The starting design is a 113-residue nanobody that rests all three CDR loops against its target, a zinc-binding alcohol dehydrogenase from Pseudonocardiaceae, or possibly one domain of it. All structures and binding outcomes here are computed, not measured.

Target sequence: MRAAVVEAPGSAPVPRERPGPGDGEVRVRVAAAPITPLDRLCASGASYFGPPAVPYVPGVQGVGTAADGRLVWFATPAGMAPGDGSMRESVTVPERDVVALPDGADPVLVAALGLSAVAEAWTRQAQGRADRRVVVDLTS

Starting binder: DVQLQASGGGSVQAGGSLRLSCVASQNILGFYLMGWYRQVPGSQRERVALIKFSNTDYAGSVEGRFTISRDNAKNSIYLQMNNLKPEDSAVYYCRAFNDGDYWGQGTQVTVSS

This is the structural model for those sequences.
């Protein structure tokens, strides 16, 4: 399946084919994967956890549809522990790292605004200003 | 917004122990790089300990004496501080970092000779 892959510490991720995620508690079809300051820090090799094990898929968070039909926000350890992150078509994450989103939440908007802003953004029905965060849209 | 509330500071003799707690207002522990920083007056905040999932990191000056942990059910991280030294005296802050950068209110730790 398609993924963004960091092949060396400090290198930008490049598109590659990777094996699908292994077995796990919650499979999520990724809809959006923000590029966060934490992602860049981990990929740089300068994080306090040391250089990441390359190659790996970055993305410490994402939004997608769980196999049970829930729209979810999820977290990954990518860049800080073994395992691939959200910048791929599908992931498997533990249930404890999943948060169900309100019905009708927009995956790209949630990814752009971050978890703490989800309820506020939903209440306003849409933010009227441009988001400064780059979001990888993984819908196809 | 994410709110972080730190507690557990106090006064203790050198060689003693304290346990700090930081409670998050939301279920964010898996999503954020969580940690403890400390600051003495006139200095920059310095990293003490970090945690994400099971991965931990410690400043060299506290390694072997301090232990960071998390309890997702209580939305909390902890800092167990053993064998405290006078140079550990500081205001301790908890932090959550990822797509935002959130800090708790400080809790004072004072270690007497």
């Amino acid at each position: 399946m398609r993924a963004a892959v960091v092949e060396a510490p400090g290198s930008a991720p490049v598109p590659r084919e990777r094996p699908g995620p292994g077995d796990g508690e919650v499979r999520v079809r990724v809809a959006a994967a923000p590029i966060t300051p934490l992602d860049r820090l981990c990929a740089s090799g300068a994080s306090y956890f040391g250089p990441p094990a390359v190659p790996y898929v970055p993305g410490v968070q994402g939004v997608g549809t769980a196999a049970d039909g829930r729209l979810v926000w999820f977290a990954t350890p990518a860049g800080m522990a073994p395992g691939d992150g959200s910048m791929r078509e599908s992931v498997t994450v533990p249930e404890r790292d999943v948060v169900a989103l309100p019905d009708g939440a927009d995956p790209v908007l949630v990814a752009a605004l971050g978890l703490s802003a989800v309820a506020e953004a939903w209440t306003r029905q849409a933010q009227g200003r441009a988001d400064r965060r780059v979001v990888v849209d993984l819908t196809s | 917004d994410v709110q972080l509330q730190a507690s557990g500071g106090g006064s203790v003799q050198a060689g003693g122990s304290l346990r700090l707690s930081c409670v998050a207002s939301q279920n964010i522990l898996g999503f954020y790089l969580m940690g403890w920083y400390r600051q003495v007056p006139g200095s920059q905040r310095e990293r003490v300990a970090l945690i994400k999932f099971s991965n931990t990191d410690y400043a060299g000056s506290v390694e072997g004496r301090f232990t960071i942990s998390r309890d997702n059910a209580k939305n909390s991280i902890y800092l167990q501080m053993n064998n405290l030294k006078p140079e550990d005296s500081a205001v301790y802050y908890c932090r959550a970092f990822n797509d935002g950068d959130y800090w708790g209110q400080g809790t004072q730790v004072t270690v007497s000779s």

Numbering is sequential along each chain, not an antibody scheme. In CDR1, Phe31 lies against target Trp73 and its neighbours, and Leu33 against target Leu38 and Phe49. In CDR2, Leu50 and Asp57 meet target Tyr48, while Phe53 covers target Ala75 to Pro77. In CDR3, Phe97 rests on target Pro37 and Leu38, and Asp99 forms a salt bridge with target Arg133. Each mutant is built on and compared with the reference, the best design so far.

Is my colleague right that Asn27→Arg weakens binding?

Result: Yes, predicted binding is weaker. Asn27 in CDR1 only grazes target Val99, and the mutant cannot be placed reliably, so the contacts leave the loss unexplained.

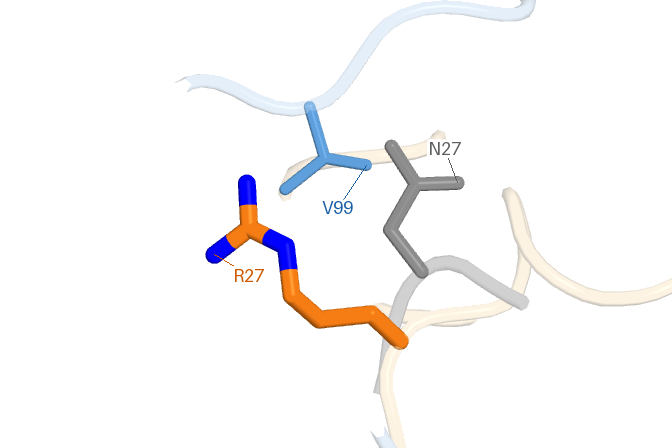
Asn27→Arg beside target Val99, with the old side chain gray, the new one orange and target residues blue. In every panel, a dashed line is a polar contact in that particular model; only those that persist from model to model count as bonds in the text.

Is the nanobody a worse binder after Phe31→Tyr?

Result: No, it is predicted to bind about the same, and Phe31 stays. The hydroxyl-bearing ring trades target Trp73, Phe74, Ala75 and Val99 for Gln61. Gains elsewhere may compensate: binder Phe53 reaches target Trp73, and binder Asn98 hydrogen-bonds to the target Leu38 backbone.

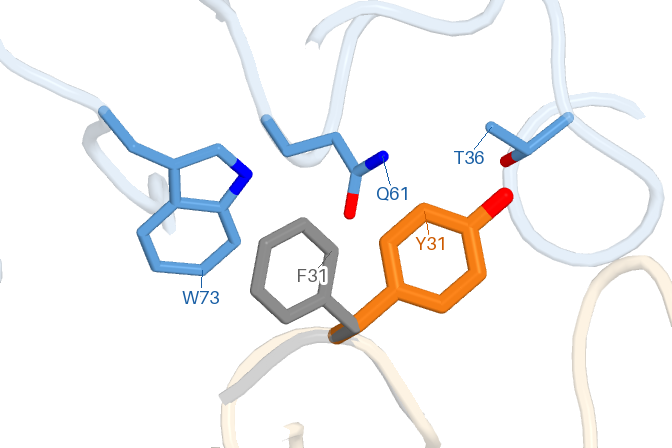
Phe31→Tyr near target Thr36, Gln61 and Trp73, with the old binder overlaid on the new pose.

What is the likely effect of Leu50→Arg with Tyr102→Trp?

Result: A predicted loss, with no dependable pose. Leu50 lies against target Tyr48, where a charged side chain may fit poorly. Binder Tyr102 has no lasting target contact, but its substitution could also contribute.

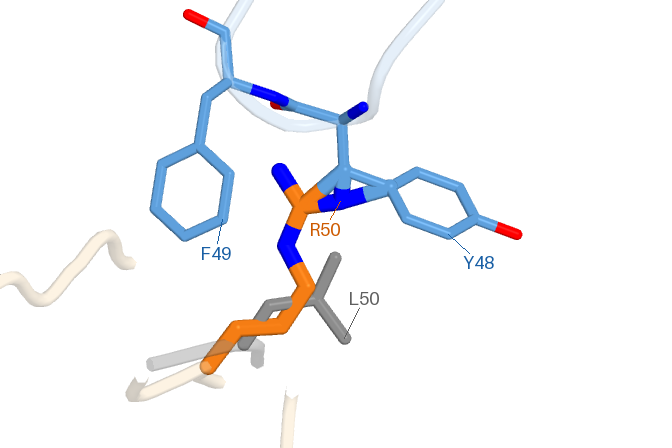
Leu50→Arg beside target Tyr48 and Phe49.

Say we introduce Asn27→Met. Gain, loss or no real change?

Result: No real change is predicted, and Asn27 stays. Methionine gives up the faint touch on target Val99 and finds no steady partner. Hydrogen bonds from binder Ser54 and Asn98 to target Arg96 and Gln61, respectively, appear without net benefit.

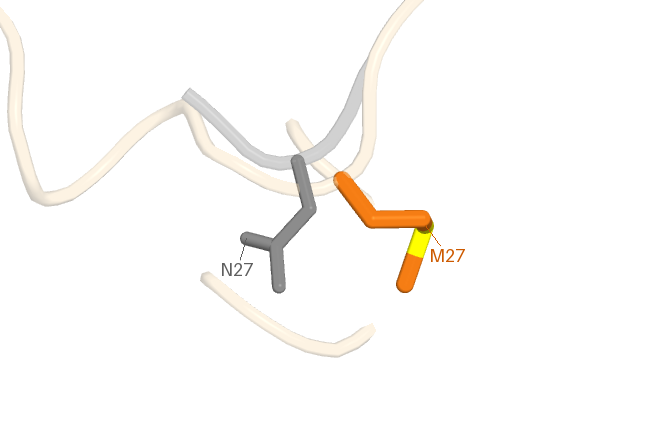
Asn27→Met, with the old binder overlaid on the new pose.

Is it true that Leu33→Thr with Leu50→Val binds more poorly than the reference?

Result: Yes, modelled binding falls and the pose becomes uncertain. The two leucines cover target Leu38, Tyr48 and Phe49. Shorter, beta-branched side chains may cover this hydrophobic patch less well.

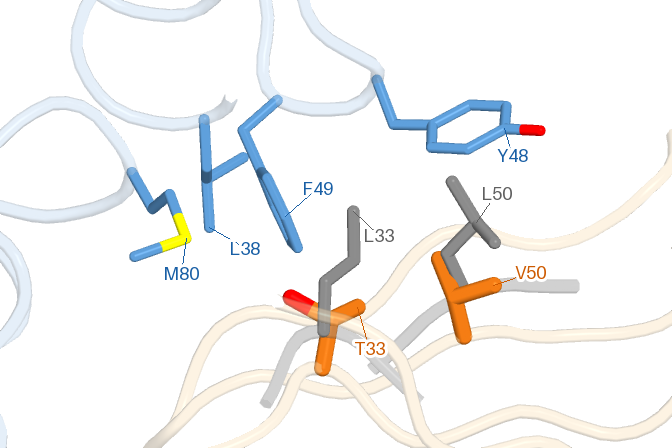
Leu33→Thr and Leu50→Val near target Leu38, Tyr48 and Phe49.

Does binding suffer after Lys52→Asn with Asn55→Asp?

Result: Yes, it is predicted to, and no convincing pose emerges. Lys52 touches target Leu38 and Met80 and hydrogen-bonds to the Thr76 backbone. Binder Asn55 touches target Phe49 and bonds to the Met80 backbone. Shortening one and charging the other may disrupt these bonds.

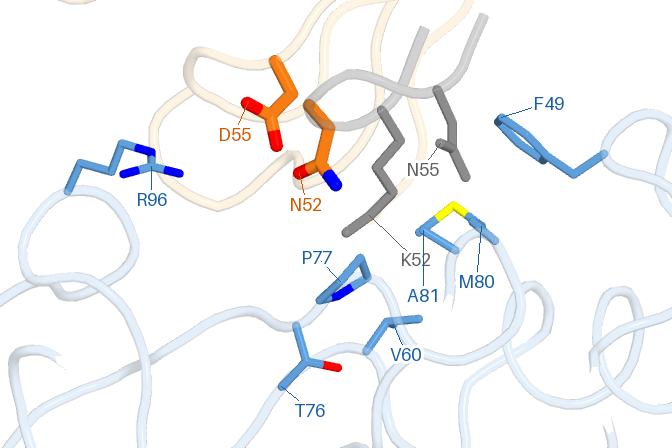
Lys52→Asn and Asn55→Asp near target Phe49, Thr76 and Met80.

What should we expect from Phe53→Tyr with Asp99→Arg?

Result: A computed loss, without a reliable pose. Phe53 covers target Ala75 to Pro77 and Asp97, while binder Asp99 bonds to target Gln61 and Arg133. Arginine would turn that salt bridge into a meeting of like charges, though the tyrosine may also be responsible.

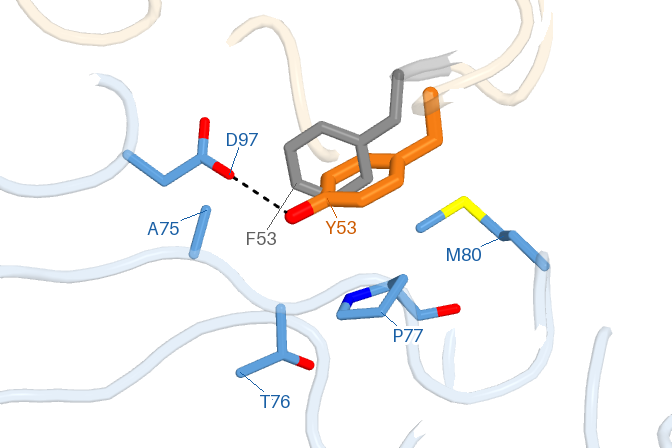
Phe53→Tyr near target Ala75, Thr76, Pro77 and Asp97.

Suppose we combine Asn55→Asp and Thr56→Ile. Gain, loss or little change?

Result: A predicted loss, with the pose unresolved. Thr56 only brushes target Phe49. Both mutants carrying Asp55 fare worse, which suggests, without isolating it, that neutral asparagine better suits the target Met80 backbone.

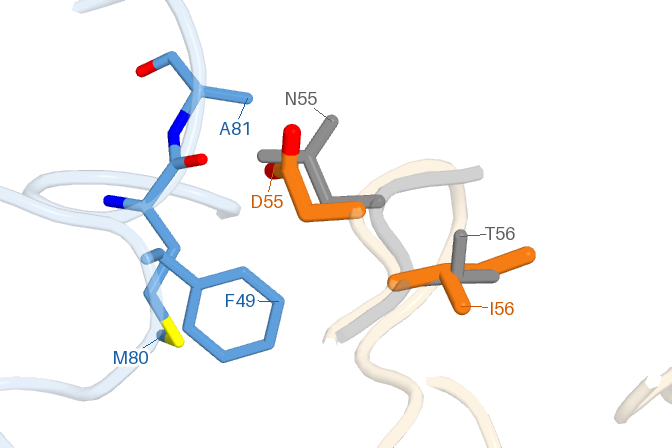
Asn55→Asp and Thr56→Ile overlaid on the earlier pose, near target Phe49, Met80 and Ala81.

My colleague thinks Asp57→Gly weakens binding. Do you agree?

Result: Yes, predicted binding drops, and the mutant has no trustworthy placement. Glycine removes the side chain resting on target Tyr48 and may also loosen CDR2.

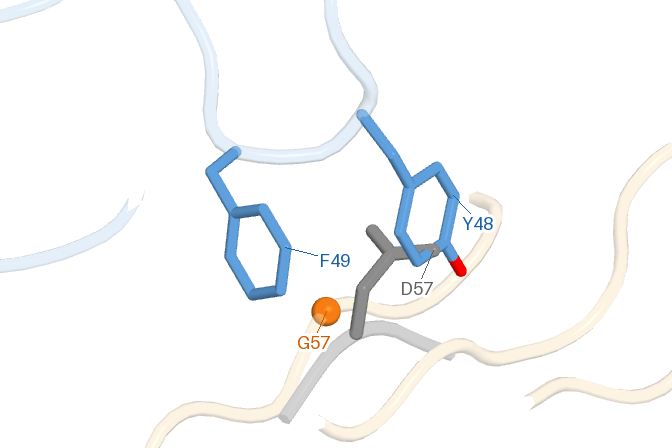
Asp57→Gly beside target Tyr48 and Phe49.

Is the binder worse after Tyr32→Leu?

Result: Yes, it is expected to bind worse, and its pose is uncertain. Tyr32 makes no persistent target contact, so the contacts offer no explanation. Its ring may help shape CDR1.

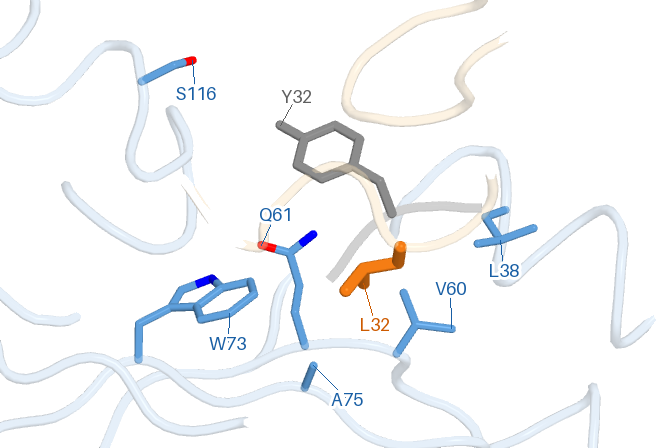
Tyr32→Leu with target Leu38, Val60, Gln61 and Trp73.

What is Gly30→Leu likely to do?

Result: Predicted binding improves, and this mutant becomes the reference. Gly30 hardly reaches target Ala75 and Asp97, whereas leucine sits against both, plausibly filling empty space. Binder Asn98 also gains a backbone-to-backbone hydrogen bond with target Leu38.

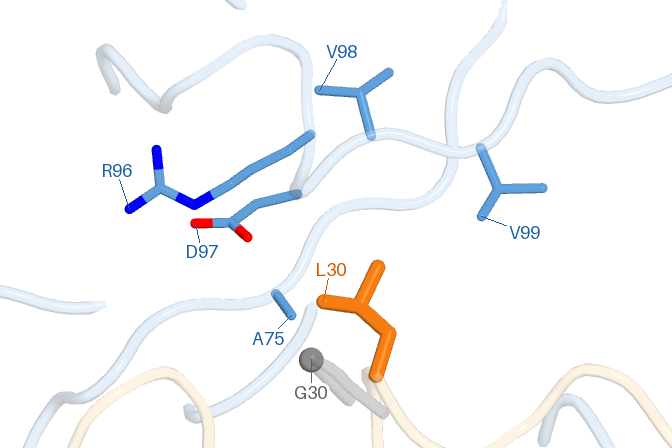
Gly30→Leu near target Ala75, Asp97 and Val99.

Say we make Asp57→Gly and Asn98→Asp. Gain, loss or no real change?

Result: A modelled loss. Asp98 gains a salt bridge to target Arg133 but gives up asparagine's hydrogen bonds to target Thr36 and Leu38. Position 57, which leans on target Phe49 in the reference, now only skims it. The pose shifts and CDR1 loses contacts, which new CDR2 contacts apparently fail to offset.

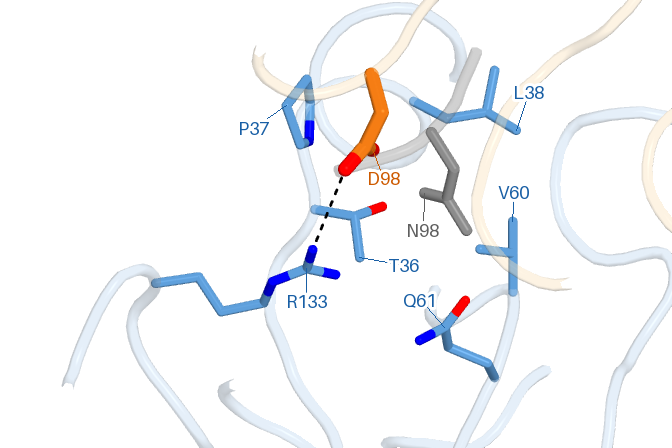
Asn98→Asp near target Thr36, Leu38 and Arg133.

Is my colleague correct that the Asp99→Trp mutant binds more poorly?

Result: No, it is predicted to bind more strongly and becomes the reference. With Leu30 present, Asp99 touches only target Thr36 and no longer makes its salt bridge. Tryptophan spans target Thr36, Pro37 and Arg133, probably because a broad ring suits proline and arginine surfaces. CDR2 gains contacts as CDR1 sheds some.

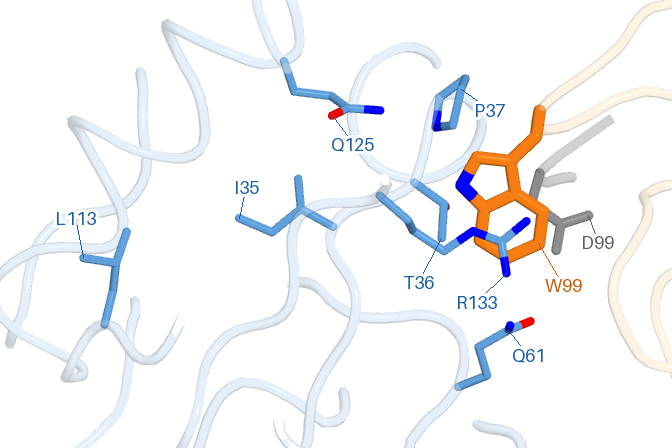
Asp99→Trp near target Thr36, Pro37, Gln61 and Arg133.

Is binding worse after Phe31→Ser with Phe53→Leu?

Result: No, computed binding is better, and both substitutions are carried forward. Ser31 keeps the contact with target Trp73. Leu53 holds target Ala75 and Asp97 while exchanging Trp73 and Arg96 for Thr76 and Pro77, and binder Lys52 regains its bond to the target Thr76 backbone. Less bulk may let the loops settle, but neither substitution can take sole credit.

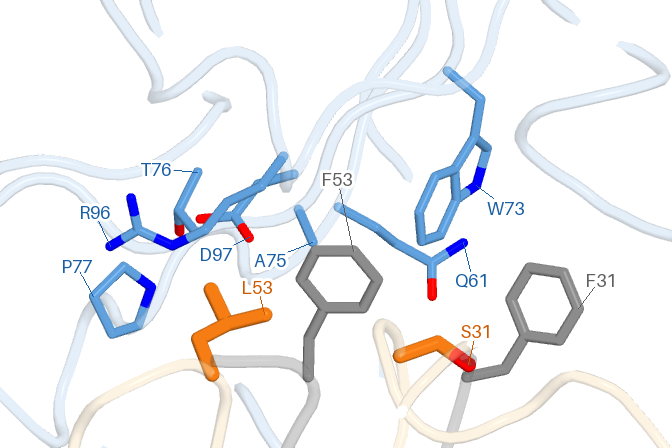
Phe31→Ser and Phe53→Leu near target Trp73, Ala75, Thr76 and Pro77.

What is the likely effect of Leu53→Gly with Phe97→Ile?

Result: A large predicted loss. Gly53 leaves target Ala75 to Pro77 and only grazes Asp97. Binder Ile97 just reaches target Leu38, where phenylalanine covers Pro37, Leu38 and Leu41. Thinning two packing sites at once probably explains the size of the drop.

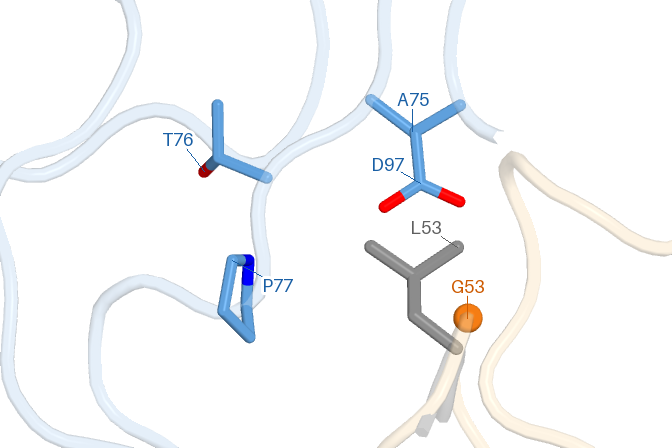
Leu53→Gly near target Ala75, Thr76, Pro77 and Asp97.

Suppose we introduce Asp57→Ser. Gain, loss or little change?

Result: Little change is predicted, and Asp57 stays. Serine still touches target Phe49 and replaces packing against target Tyr48 with a hydrogen bond to its backbone. The negative charge therefore seems dispensable.

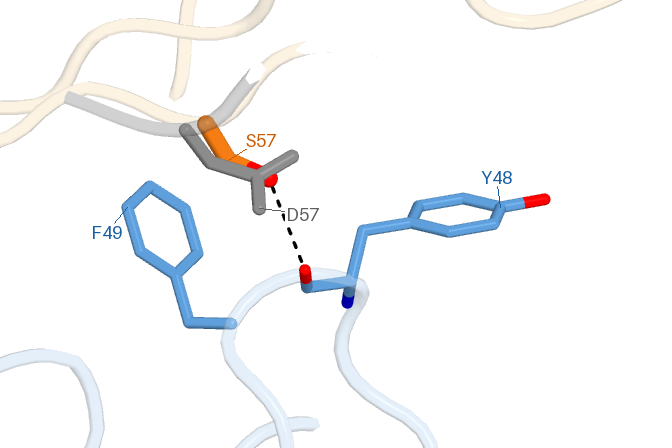
Asp57→Ser beside target Tyr48 and Phe49.

Does Leu50→Ala weaken binding, as my colleague believes?

Result: No, modelled binding is comparable, and Leu50 stays. Alanine still meets target Tyr48 and Phe49, and binder Tyr37 now also reaches target Tyr48, perhaps making up for the lost bulk.

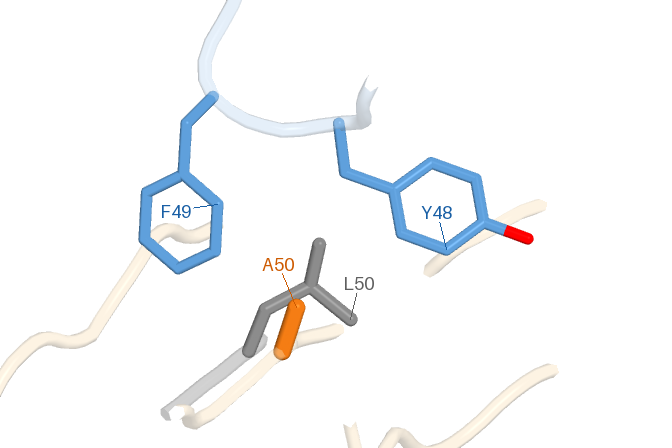
Leu50→Ala beside target Tyr48 and Phe49.

Is the binder worse after Leu33→Val with Leu53→Tyr?

Result: Yes, predicted binding is far worse. Val33 retains target Leu38 and Phe49, but binder Tyr53 leaves target Thr76 and Pro77 for Arg96, bonding to its backbone. Binder Lys52 loses its bond to target Thr76, and binder Ser31 loses target Trp73. The contacts point toward the bulky tyrosine, though it is not tested alone.

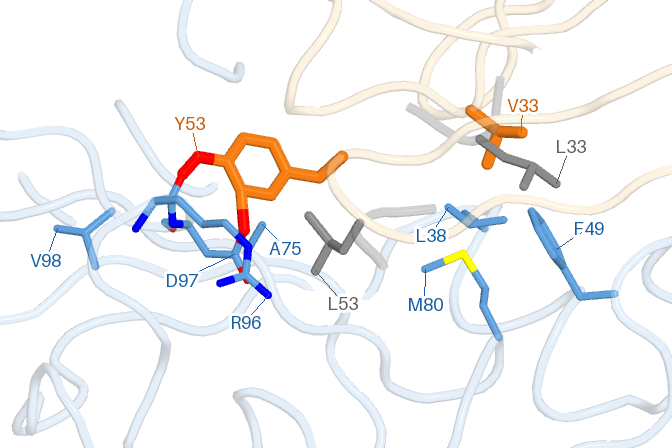
Leu33→Val and Leu53→Tyr near target Leu38, Phe49, Ala75 and Arg96.

The best design overall carries Gly30→Leu, Phe31→Ser, Phe53→Leu and Asp99→Trp. It is predicted to bind far better than the start, with a confidently modelled interface.

Final binder: DVQLQASGGGSVQAGGSLRLSCVASQNILLSYLMGWYRQVPGSQRERVALIKLSNTDYAGSVEGRFTISRDNAKNSIYLQMNNLKPEDSAVYYCRAFNWGDYWGQGTQVTVSS

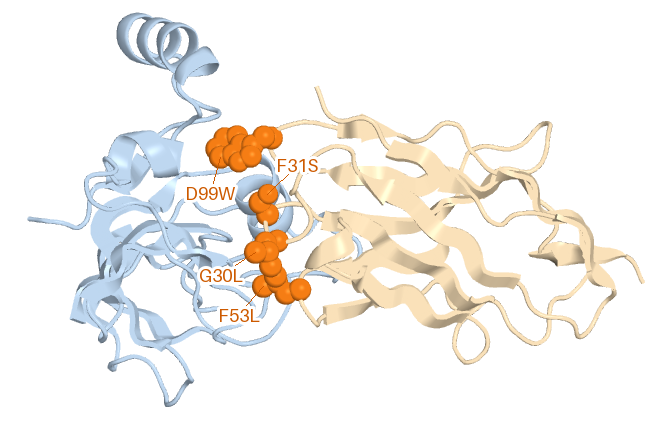
The final complex, with the target pale blue, the binder pale orange and the changed side chains as orange spheres.

What does this target want from a binder? In CDR3, the predictions favor aromatic side chains flanking a neutral hydrogen bonder: Phe97 on the target helix bearing Pro37, Leu38 and Leu41, Asn98 bonding to target Thr36 and Leu38, and Trp99 spread over target Pro34, Thr36, Pro37, Gln61 and Arg133. In CDR2, they favor a medium-sized hydrophobic residue, Leu53, on target Ala75 to Pro77, with Lys52 reaching the target Thr76 backbone. In CDR1, they favor Leu30 and a small Ser31, both finally against target Trp73, and retain Leu33 on target Leu38 and Phe49.

Facing target Tyr48 and Phe49, the binder tolerates alanine at 50 or serine at 57. The predictions argue against binder Arg27, Leu32 and Gly57. Less certainly, because these come only in pairs, they also disfavor glycine or tyrosine at 53, shorter side chains at 33 or 97, aspartate at 55 or 98, and arginine at 50 or 99.